Target, a 4-methyl-5(β-hydroxyethyl)-thiazole monophosphate biosynthesis protein from Mycoplasmatota (possibly a single domain of it): MKLLVFIEDFFNDIELVTPLSIWKKSNKFSQIDFYHHSLKSARGQFGFAQINNILNDINLDEYDLVFIPGGRGAQDLRKNFDALDKIKKLLKQETKIAMICDAPNVLSEHKIIDSSFTSFPSDWSKEFRKDNYIKTDLVITSKFMSASSAAVAEKLAYCVLANIFSQQAAIDTFKSITGTTDITYLEHLLIK

Starting binder, a 121-residue nanobody: QVQLVESGGGLVQAGGSLRLSCAASGFTYEIVAMYWYRQAPGKEREWVAAITWEDGSTRYADSVKGRFTISRDNAKNTVYLQMNSLKPEDTAVYYCNVLAARGSGIDVAYWGQGTQVTVSA

Co-folded model of the target and the binder:
Amino acid sequence: MKLLVFIEDFFNDIELVTPLSIWKKSNKFSQIDFYHHSLKSARGQFGFAQINNILNDINLDEYDLVFIPGGRGAQDLRKNFDALDKIKKLLKQETKIAMICDAPNVLSEHKIIDSSFTSFPSDWSKEFRKDNYIKTDLVITSKFMSASSAAVAEKLAYCVLANIFSQQAAIDTFKSITGTTDITYLEHLLIK
Amino acid sequence: QVQLVESGGGLVQAGGSLRLSCAASGFTYEIVAMYWYRQAPGKEREWVAAITWEDGSTRYADSVKGRFTISRDNAKNTVYLQMNSLKPEDTAVYYCNVLAARGSGIDVAYWGQGTQVTVSA
């Protein structure tokens, strides 16, 4: 499976690096691409991460999963109609979306979300967090997986492995990263 | 196994009424909210009504306010949508949606198969 990351400058370092590191360890993604219509590189808002291999032209049909990190970069995503139009097109192709922090708020603002979601409770997004907004860590639907904050980044990463690949993929990756056989952490993430 | 079964759809004349039911079974987790959505041919699925399990509060899309009423029967784990003053624009497949808390801040949405509502002029 191939992963597409919609990247903005000043993305949240925790929200990008934590899931990507877990997914890389899983060996489940054959390709991970970063996309922006014009950026050559993007900086983490905390100054620890930098992405230097950003594609400015892509074939949307190649990708099976989309990831949208939050952070201060979400304010640019709000005005990035190239990215938003591509996200809408990917959803019509039944491509699933994992998103975190302010990223779900951006999609709600643009009426892209058609089910329950969670997000960071930012002041600017209050009017876009009403009818189908859930105040929780993580919401799983058929099309979307949304997480509230950087503190949930690890949980979101394992949710993606369990829901996109298999429960066993999440278990194997968790044991590999932690060195333990105790999978209590995953108990509520596994599909039942 | 989580199951949602909608019923009560059918054909009705404009101005008429229908009552939809959604029976939920197989939940081992707490229900957070139940929703009705609808999808007309060639259109995107849209939210219609919601009921929050904790306090019983209800919410409605502007297009159905005053005509539709969502309610619940906790003893039967069933949600209802009373639809009055039906219009041809209400023609759609109506879907039940349940949001359940698995624990540890993880909520999961479940969908029913849908029930067809057709409103003739």
């Amino acid at each position: 499976m191939k992963l597409l990351v919609f990247i903005e400058d000043f993305f949240n370092d925790i929200e990008l690096v934590t899931p990507l590191s877990i997914w890389k360890k899983s060996n489940k993604f054959s390709q991970i691409d970063f996309y922006h219509h014009s950026l050559k590189s993007a900086r983490g808002q905390f100054g620890f991460a930098q992405i230097n291999n950003i594609l400015n032209d892509i074939n949307l049909d190649e990708y099976d999963l989309v990831f949208i990190p939050g952070g201060r970069g979400a304010q640019d995503l709000r005005k990035n109609f190239d990215a938003l139009d591509k996200i809408k097109k990917l959803l019509k192709q039944e491509t699933k979306i994992a998103m975190i922090c302010d990223a779900p708020n951006v999609l709600s603002e643009h009426k892209i979300i058609d089910s329950s979601f969670t997000s960071f409770p930012s002041d600017w997004s209050k009017e876009f967090r009403k009818d189908n907004y859930i105040k929780t860590d993580l919401v799983i639907t058929s099309k979307f997986m949304s997480a509230s904050s950087a503190a949930v980044a690890e949980k979101l990463a394992y949710c993606v492995l369990a829901n996109i690949f298999s429960q066993q993929a999440a278990i194997d990756t968790f044991k590999s990263i932690t060195g333990t056989t105790d999978i209590t952490y995953l108990e509520h993430l596994l599909i039942k | 196994q989580v199951q949602l079964v909608e019923s009560g759809g059918g054909l009705v004349q404009a101005g008429g009424s229908l009552r939809l039911s959604c029976a939920a079974s197989g939940f081992t987790y707490e229900i957070v909210a139940m929703y009705w959505y609808r999808q007309a041919p060639g259109k995107e699925r849209e939210w219609v009504a919601a009921i929050t399990w904790e306090d019983g509060s209800t919410r409605y899309a502007d297009s159905v306010k005053g005509r539709f009423t969502i309610s619940r029967d906790n003893a039967k784990n069933t949600v209802y949508l009373q639809m009055n003053s039906l219009k041809p624009e209400d023609t759609a497949v109506y879907y039940c949606n349940v949001l359940a808390a698995r624990g540890s801040g993880i909520d999961v949405a479940y969908w029913g198969q849908g029930t067809q509502v057709t409103v003739s002029a």

The site centred on a target strand, Leu138 to Ile140, with loops around Ser116 and Asp131 and a helix bearing His188 and Leu189. The nanobody's CDR3 ran along the strand, its backbone hydrogen-bonded to the target's, while CDR2 Arg59 and framework Trp47 met target Asp131. Numbering is sequential along each chain, not an antibody scheme. All structures and effects on binding were computed, not measured. Each mutant was built on and compared with the template, the best design up to that point.

The R59E/G105D mutant was predicted to bind far less strongly than the template, and its pose was unreliable. Binder Arg59 had hydrogen-bonded to the backbone of target Asp131, and CDR3 Gly105 to that of target Thr136, Asp137 and Leu138. Both new carboxylates may have been repelled by those aspartates, and position 105 may have lacked room for a side chain, but neither change was tested alone.

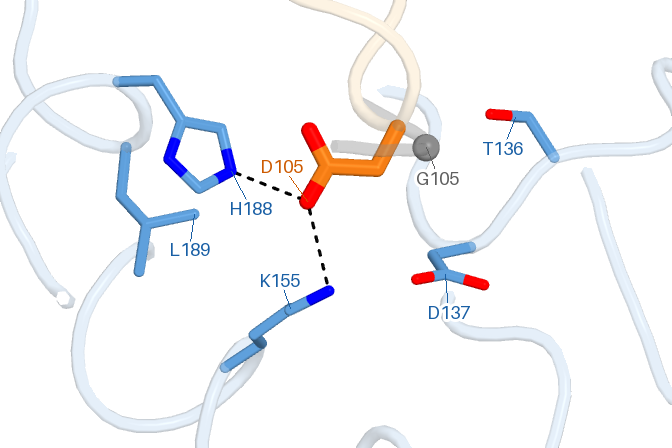
G105D near target Thr136, Asp137, Lys155, His188 and Leu189, with the old side chain gray, the new one orange and target residues blue. Only one of the repeated predictions is pictured each time, with dashes for its possible hydrogen bonds; some don't hold up in repeat predictions, and the text doesn't count them.

S104R left the modelled hold on the target about the same. Like the serine, this CDR3 arginine lay against target His188 and made a backbone hydrogen bond to target Lys155. It added a hydrogen bond to His188, while binder Ile106 lost contact with Lys155.

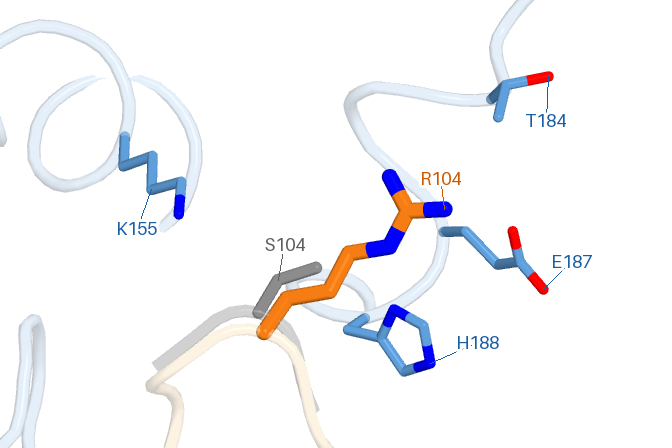
S104R with target Lys155, Thr184, Glu187 and His188.

With G103Q, predicted affinity fell sharply, and the mutant could not be placed with confidence. CDR3 Gly103 had only grazed target His188, so lost contact explained little. The loop may have needed a backbone shape that glycine adopts most easily.

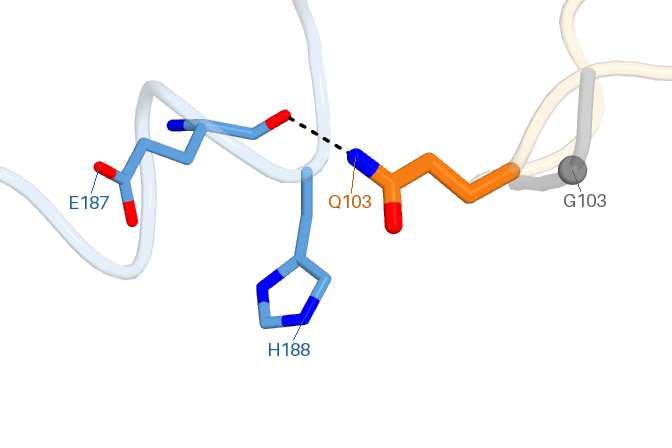
G103Q beside target Glu187 and His188.

The L99E mutant was computed to bind much more weakly, with no dependable pose. CDR3 Leu99 had rested on target Ile134. A carboxylate is costly to bury and was probably a poor partner for that hydrophobic side chain.

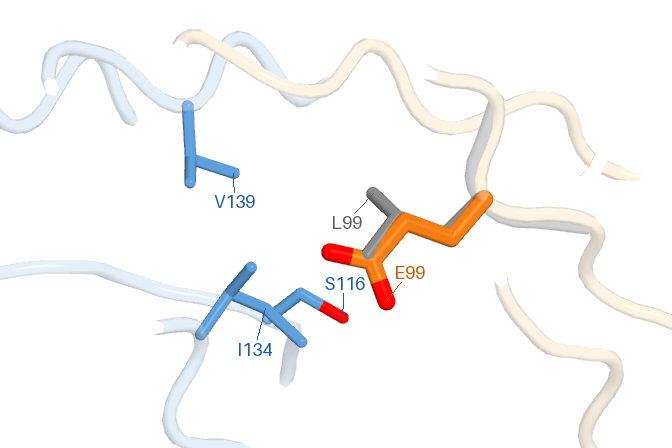
L99E laid onto the template's pose, with target Ser116, Ile134 and Val139.

N97F loosened the predicted hold and left the pose uncertain. Asn97, at the base of CDR3, had just brushed target Ser116. A phenyl ring may have been too bulky beside that polar loop.

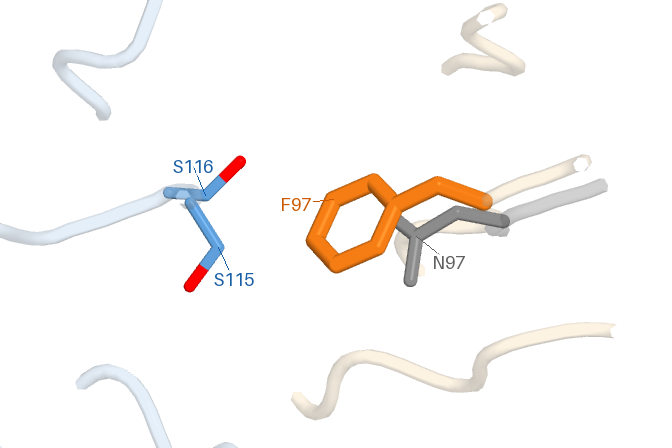
N97F next to target Ser115 and Ser116.

Under Y35L/V108L, affinity was expected to drop steeply, and no trustworthy pose emerged. CDR1 Tyr35 had lightly touched target Ser116, Asp131 and Ile134, and CDR3 Val108 had leaned on target Ile140. Loss of the phenol ring, crowding by the longer residue at 108, or both could have been responsible.

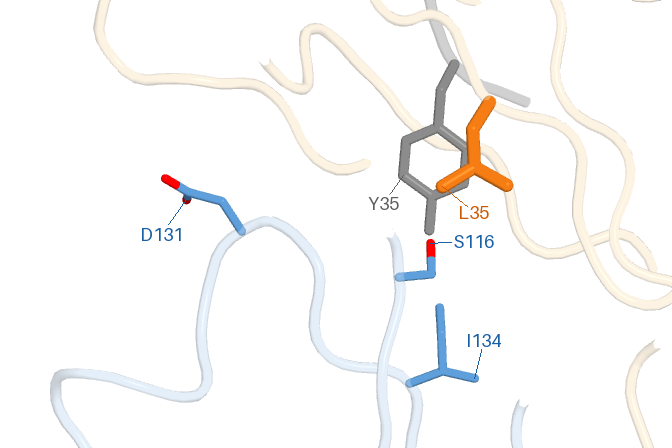
Y35L among target Ser116, Asp131 and Ile134.

The D107E mutant was predicted to bind about as strongly as the template. This CDR3 residue kept its contact with target Thr136 and its backbone bonds to target Leu138 and Ile140. Binder Arg59 gained a salt bridge to target Asp131, without evident benefit.

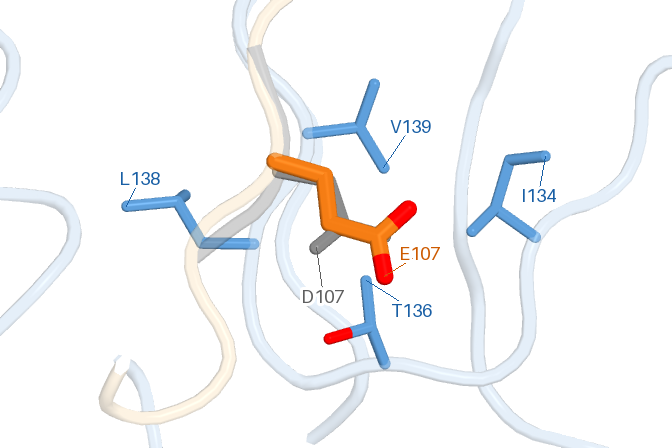
D107E with target Ile134, Thr136, Leu138 and Val139.

S104P/D107Y tightened the computed hold, and this mutant became the template. Binder Pro104 stayed against target His188, though position 104 and Ile106 both lost contact with target Lys155. Binder Tyr107 kept the backbone pairing and now covered target Ile134 as well as Thr136. The ring may have buried more hydrophobic surface and the proline may have stiffened the loop, but their contributions were not separated.

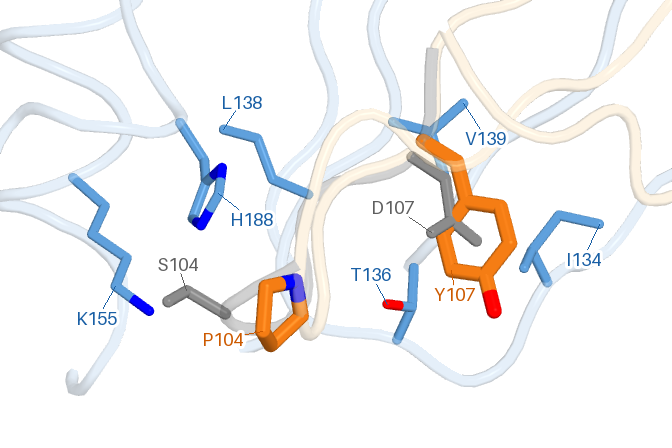
S104P/D107Y with target Ile134, Thr136, Leu138, Val139, Lys155 and His188.

With T52N, predicted affinity stayed put. Neither threonine nor asparagine at this CDR2 position made lasting contact with the target.

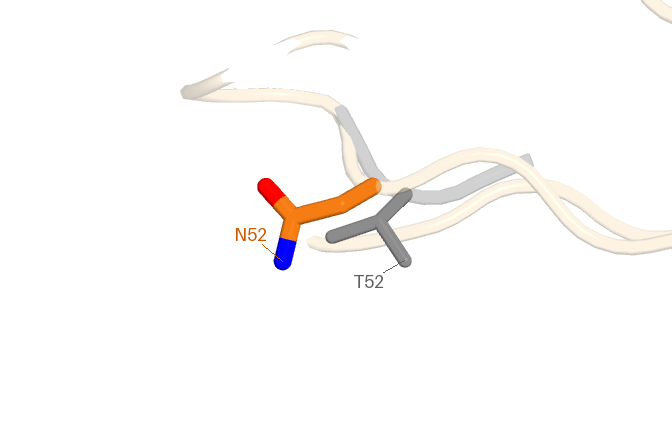
T52N, with no target residue near enough to draw.

The A33I mutant was modelled as binding more strongly and was carried forward as the template. CDR1 Ala33 had made no steady contact, whereas isoleucine just reached target Ile134, and binder Tyr35 gained a hydrogen bond to target Ser116. The larger side chain plausibly filled space beside Ile134 and steadied its neighbours.

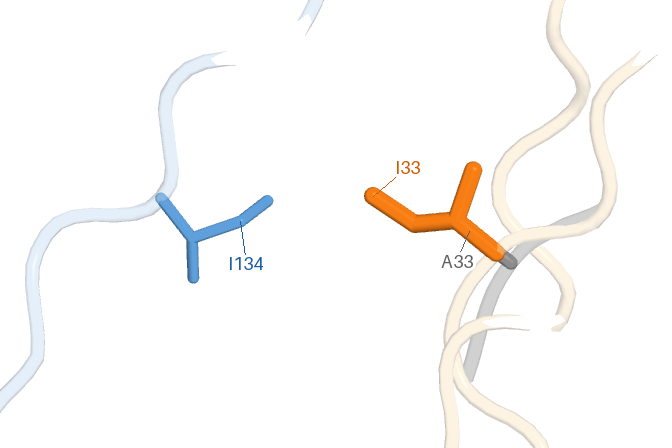
A33I beside target Ile134.

Y107F made the predicted hold neither tighter nor looser. Phenylalanine covered target Ile134 and Thr136 and kept the backbone bonds, although binder Tyr35 lost its bond to target Ser116. The hydroxyl at 107 therefore seemed dispensable.

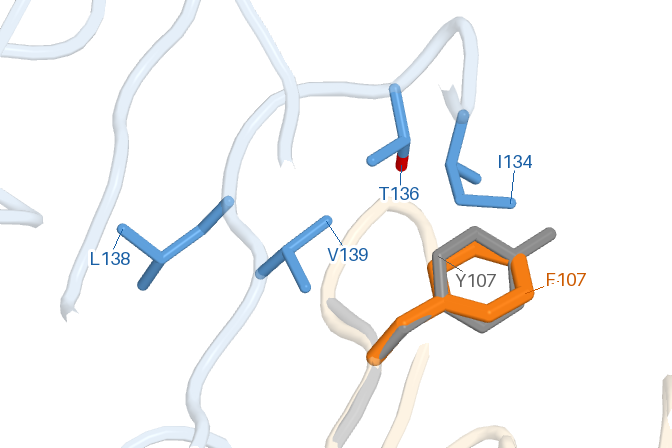
Y107F with target Ile134, Thr136, Leu138 and Val139.

With L99Y, computed affinity decreased. The tyrosine kept leucine's contact with target Ile134, reached target Val139 and Ser116, and hydrogen-bonded to the Ser116 backbone. Binder Tyr35 also settled against Ser116, but framework Trp111 came off target Ser115. The added contacts did not explain the decline. Together with L99E, it suggested a space suited to a medium-sized aliphatic side chain.

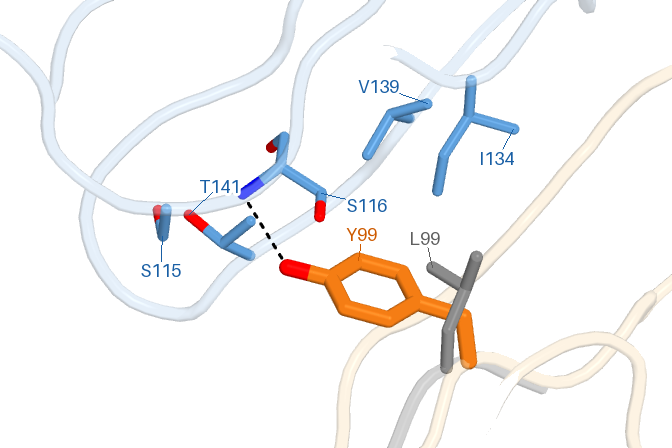
L99Y among target Ser115, Ser116, Ile134, Val139 and Thr141.

The A109D mutant was predicted to bind more strongly and took over as the template. Like alanine, this CDR3 aspartate paired its backbone with target Ile140 and lay against target Thr141. Binder Leu99 gained contact with target Ser116, while binder Val108 and Trp111 lost theirs with target Ile140 and Ser115. The carboxylate formed no salt bridge, and the contacts offered no clear reason for the gain.

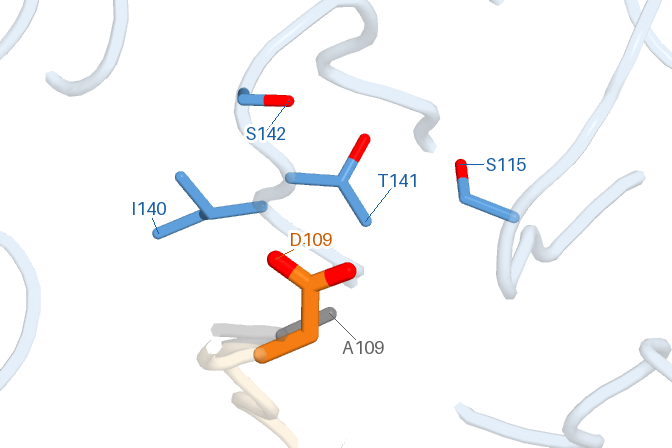
A109D with target Ser115, Ile140, Thr141 and Ser142.

Y29R/Y35R, both in CDR1, loosened the modelled hold. Binder Tyr29 had lain against target Lys192, whereas Arg29 only skimmed target His188. Binder Arg35 kept the bond to target Ser116, added one to the target Asp131 backbone and touched target Asn132. Binder Tyr37 also bonded to Asn132, and Val108 returned to target Ile140. Lost aromatic packing or the cost of burying charge may have outweighed these additions, and neither change could be singled out.

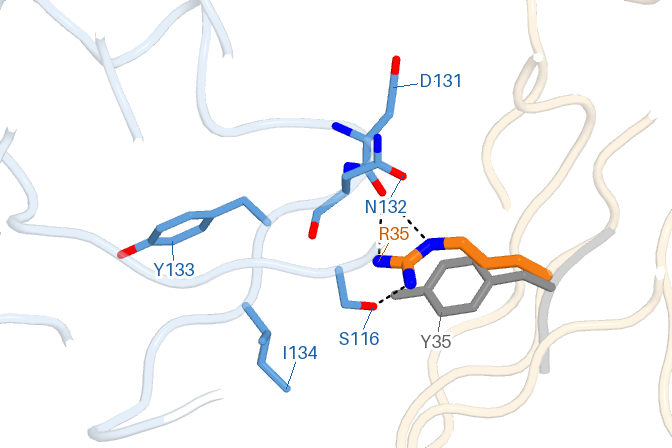
Y35R with target Ser116, Asp131, Asn132, Tyr133 and Ile134.

With E54A, expected affinity was essentially unchanged. This CDR2 position had no stable target contact before or after, so its charge apparently mattered little.

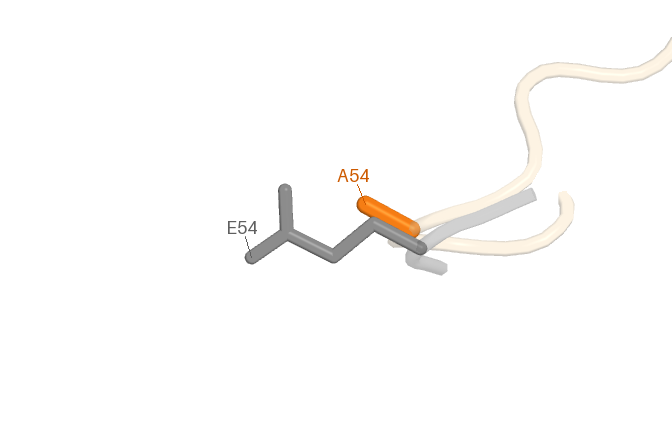
E54A, with no target residue within drawing range.

The Y107H mutant was computed to bind about as well as the template. Histidine kept the backbone pairing and the contacts with target Ile134 and Thr136, and added a hydrogen bond to Thr136. Framework Arg45 gained a bond to the target Asp114 backbone, while binder Tyr37, Leu99 and Ile106 lost contact with target Asp114, Ser116 and Leu138, respectively. As with Y107F, a flat ring seemed sufficient.

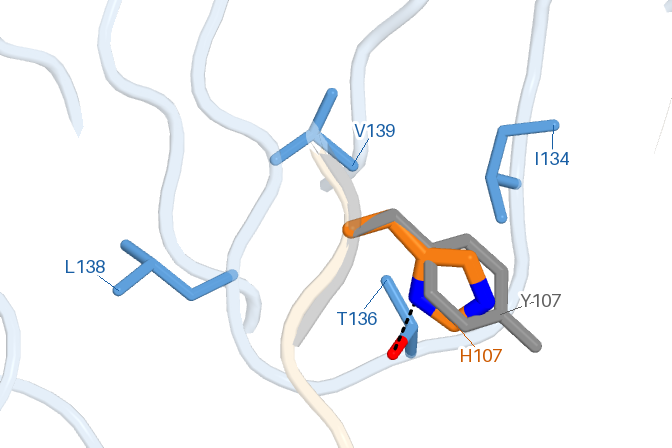
Y107H with target Ile134, Thr136, Leu138 and Val139.

I106W made the predicted hold far looser. CDR3 Ile106 had nestled among target Leu138, His188 and Leu189. Tryptophan kept Leu138 but traded the helix residues for target Ile140 and Lys155, and binder Arg102 lost its backbone bond to His188. The indole was probably too large for the niche between strand and helix.

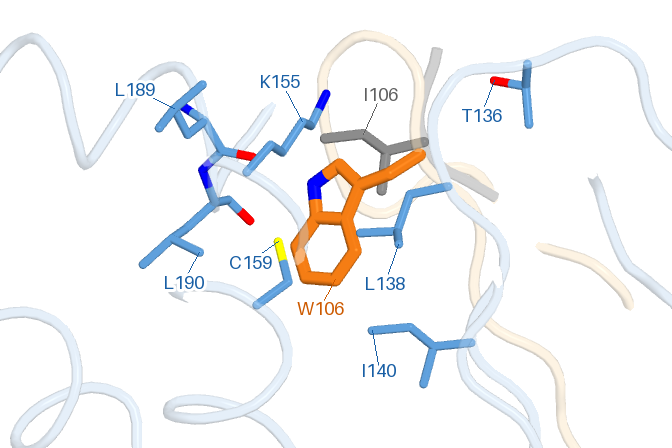
I106W among target Thr136, Leu138, Ile140, Lys155, Cys159, Leu189 and Leu190.

With T28I, predicted affinity held steady. CDR1 Thr28 had no persistent contact, and isoleucine only brushed target Lys192, apparently too lightly to matter.

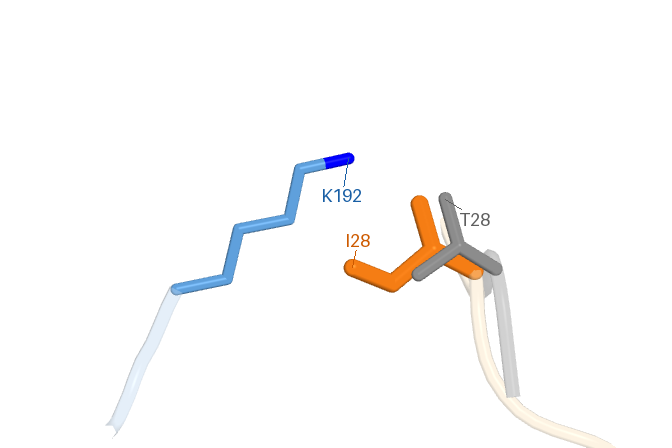
T28I near target Lys192.

The best design overall carried A33I/S104P/D107Y/A109D. It had a confidently modelled interface and was predicted to bind far more strongly than the starting nanobody.

Final sequence: QVQLVESGGGLVQAGGSLRLSCAASGFTYEIVIMYWYRQAPGKEREWVAAITWEDGSTRYADSVKGRFTISRDNAKNTVYLQMNSLKPEDTAVYYCNVLAARGPGIYVDYWGQGTQVTVSA

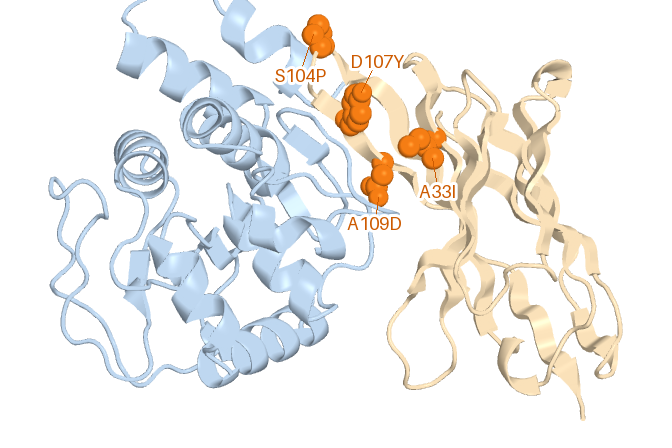
The whole final complex, with the target pale blue, the binder pale orange and side chains that differ from the start as orange spheres.

The predictions favored a CDR3 whose backbone, at Gly105, Tyr107 and Asp109, paired with the target from Thr136 to Ile140. They favored a compact hydrophobic residue, Ile106, between target Leu138 and Leu189, with binder Arg102 and Pro104 against target His188. Target Ile134 was best served by leucine at binder position 99, isoleucine at 33 and a ring at 107, where tyrosine, phenylalanine and histidine did about equally well. The ring's advantage over aspartate was seen only together with Pro104. Aspartate was preferred to alanine at 109, for unclear reasons.

Around this core, the favored design kept binder Tyr35 bonded to target Ser116 and Tyr29 against target Lys192, with binder Arg59 and Arg45 forming salt bridges to target Asp131 and Asp114. Binder positions 28, 52 and 54 were indifferent to the changes tried.

The predictions disfavored tryptophan at 106, phenylalanine at 97, glutamate or tyrosine at 99, and glutamine in place of Gly103. R59E/G105D, Y35L/V108L and Y29R/Y35R were disfavored as pairs. Extra hydrogen bonds did not by themselves signal tighter predicted binding, and side chains sized to the available space appeared to matter more.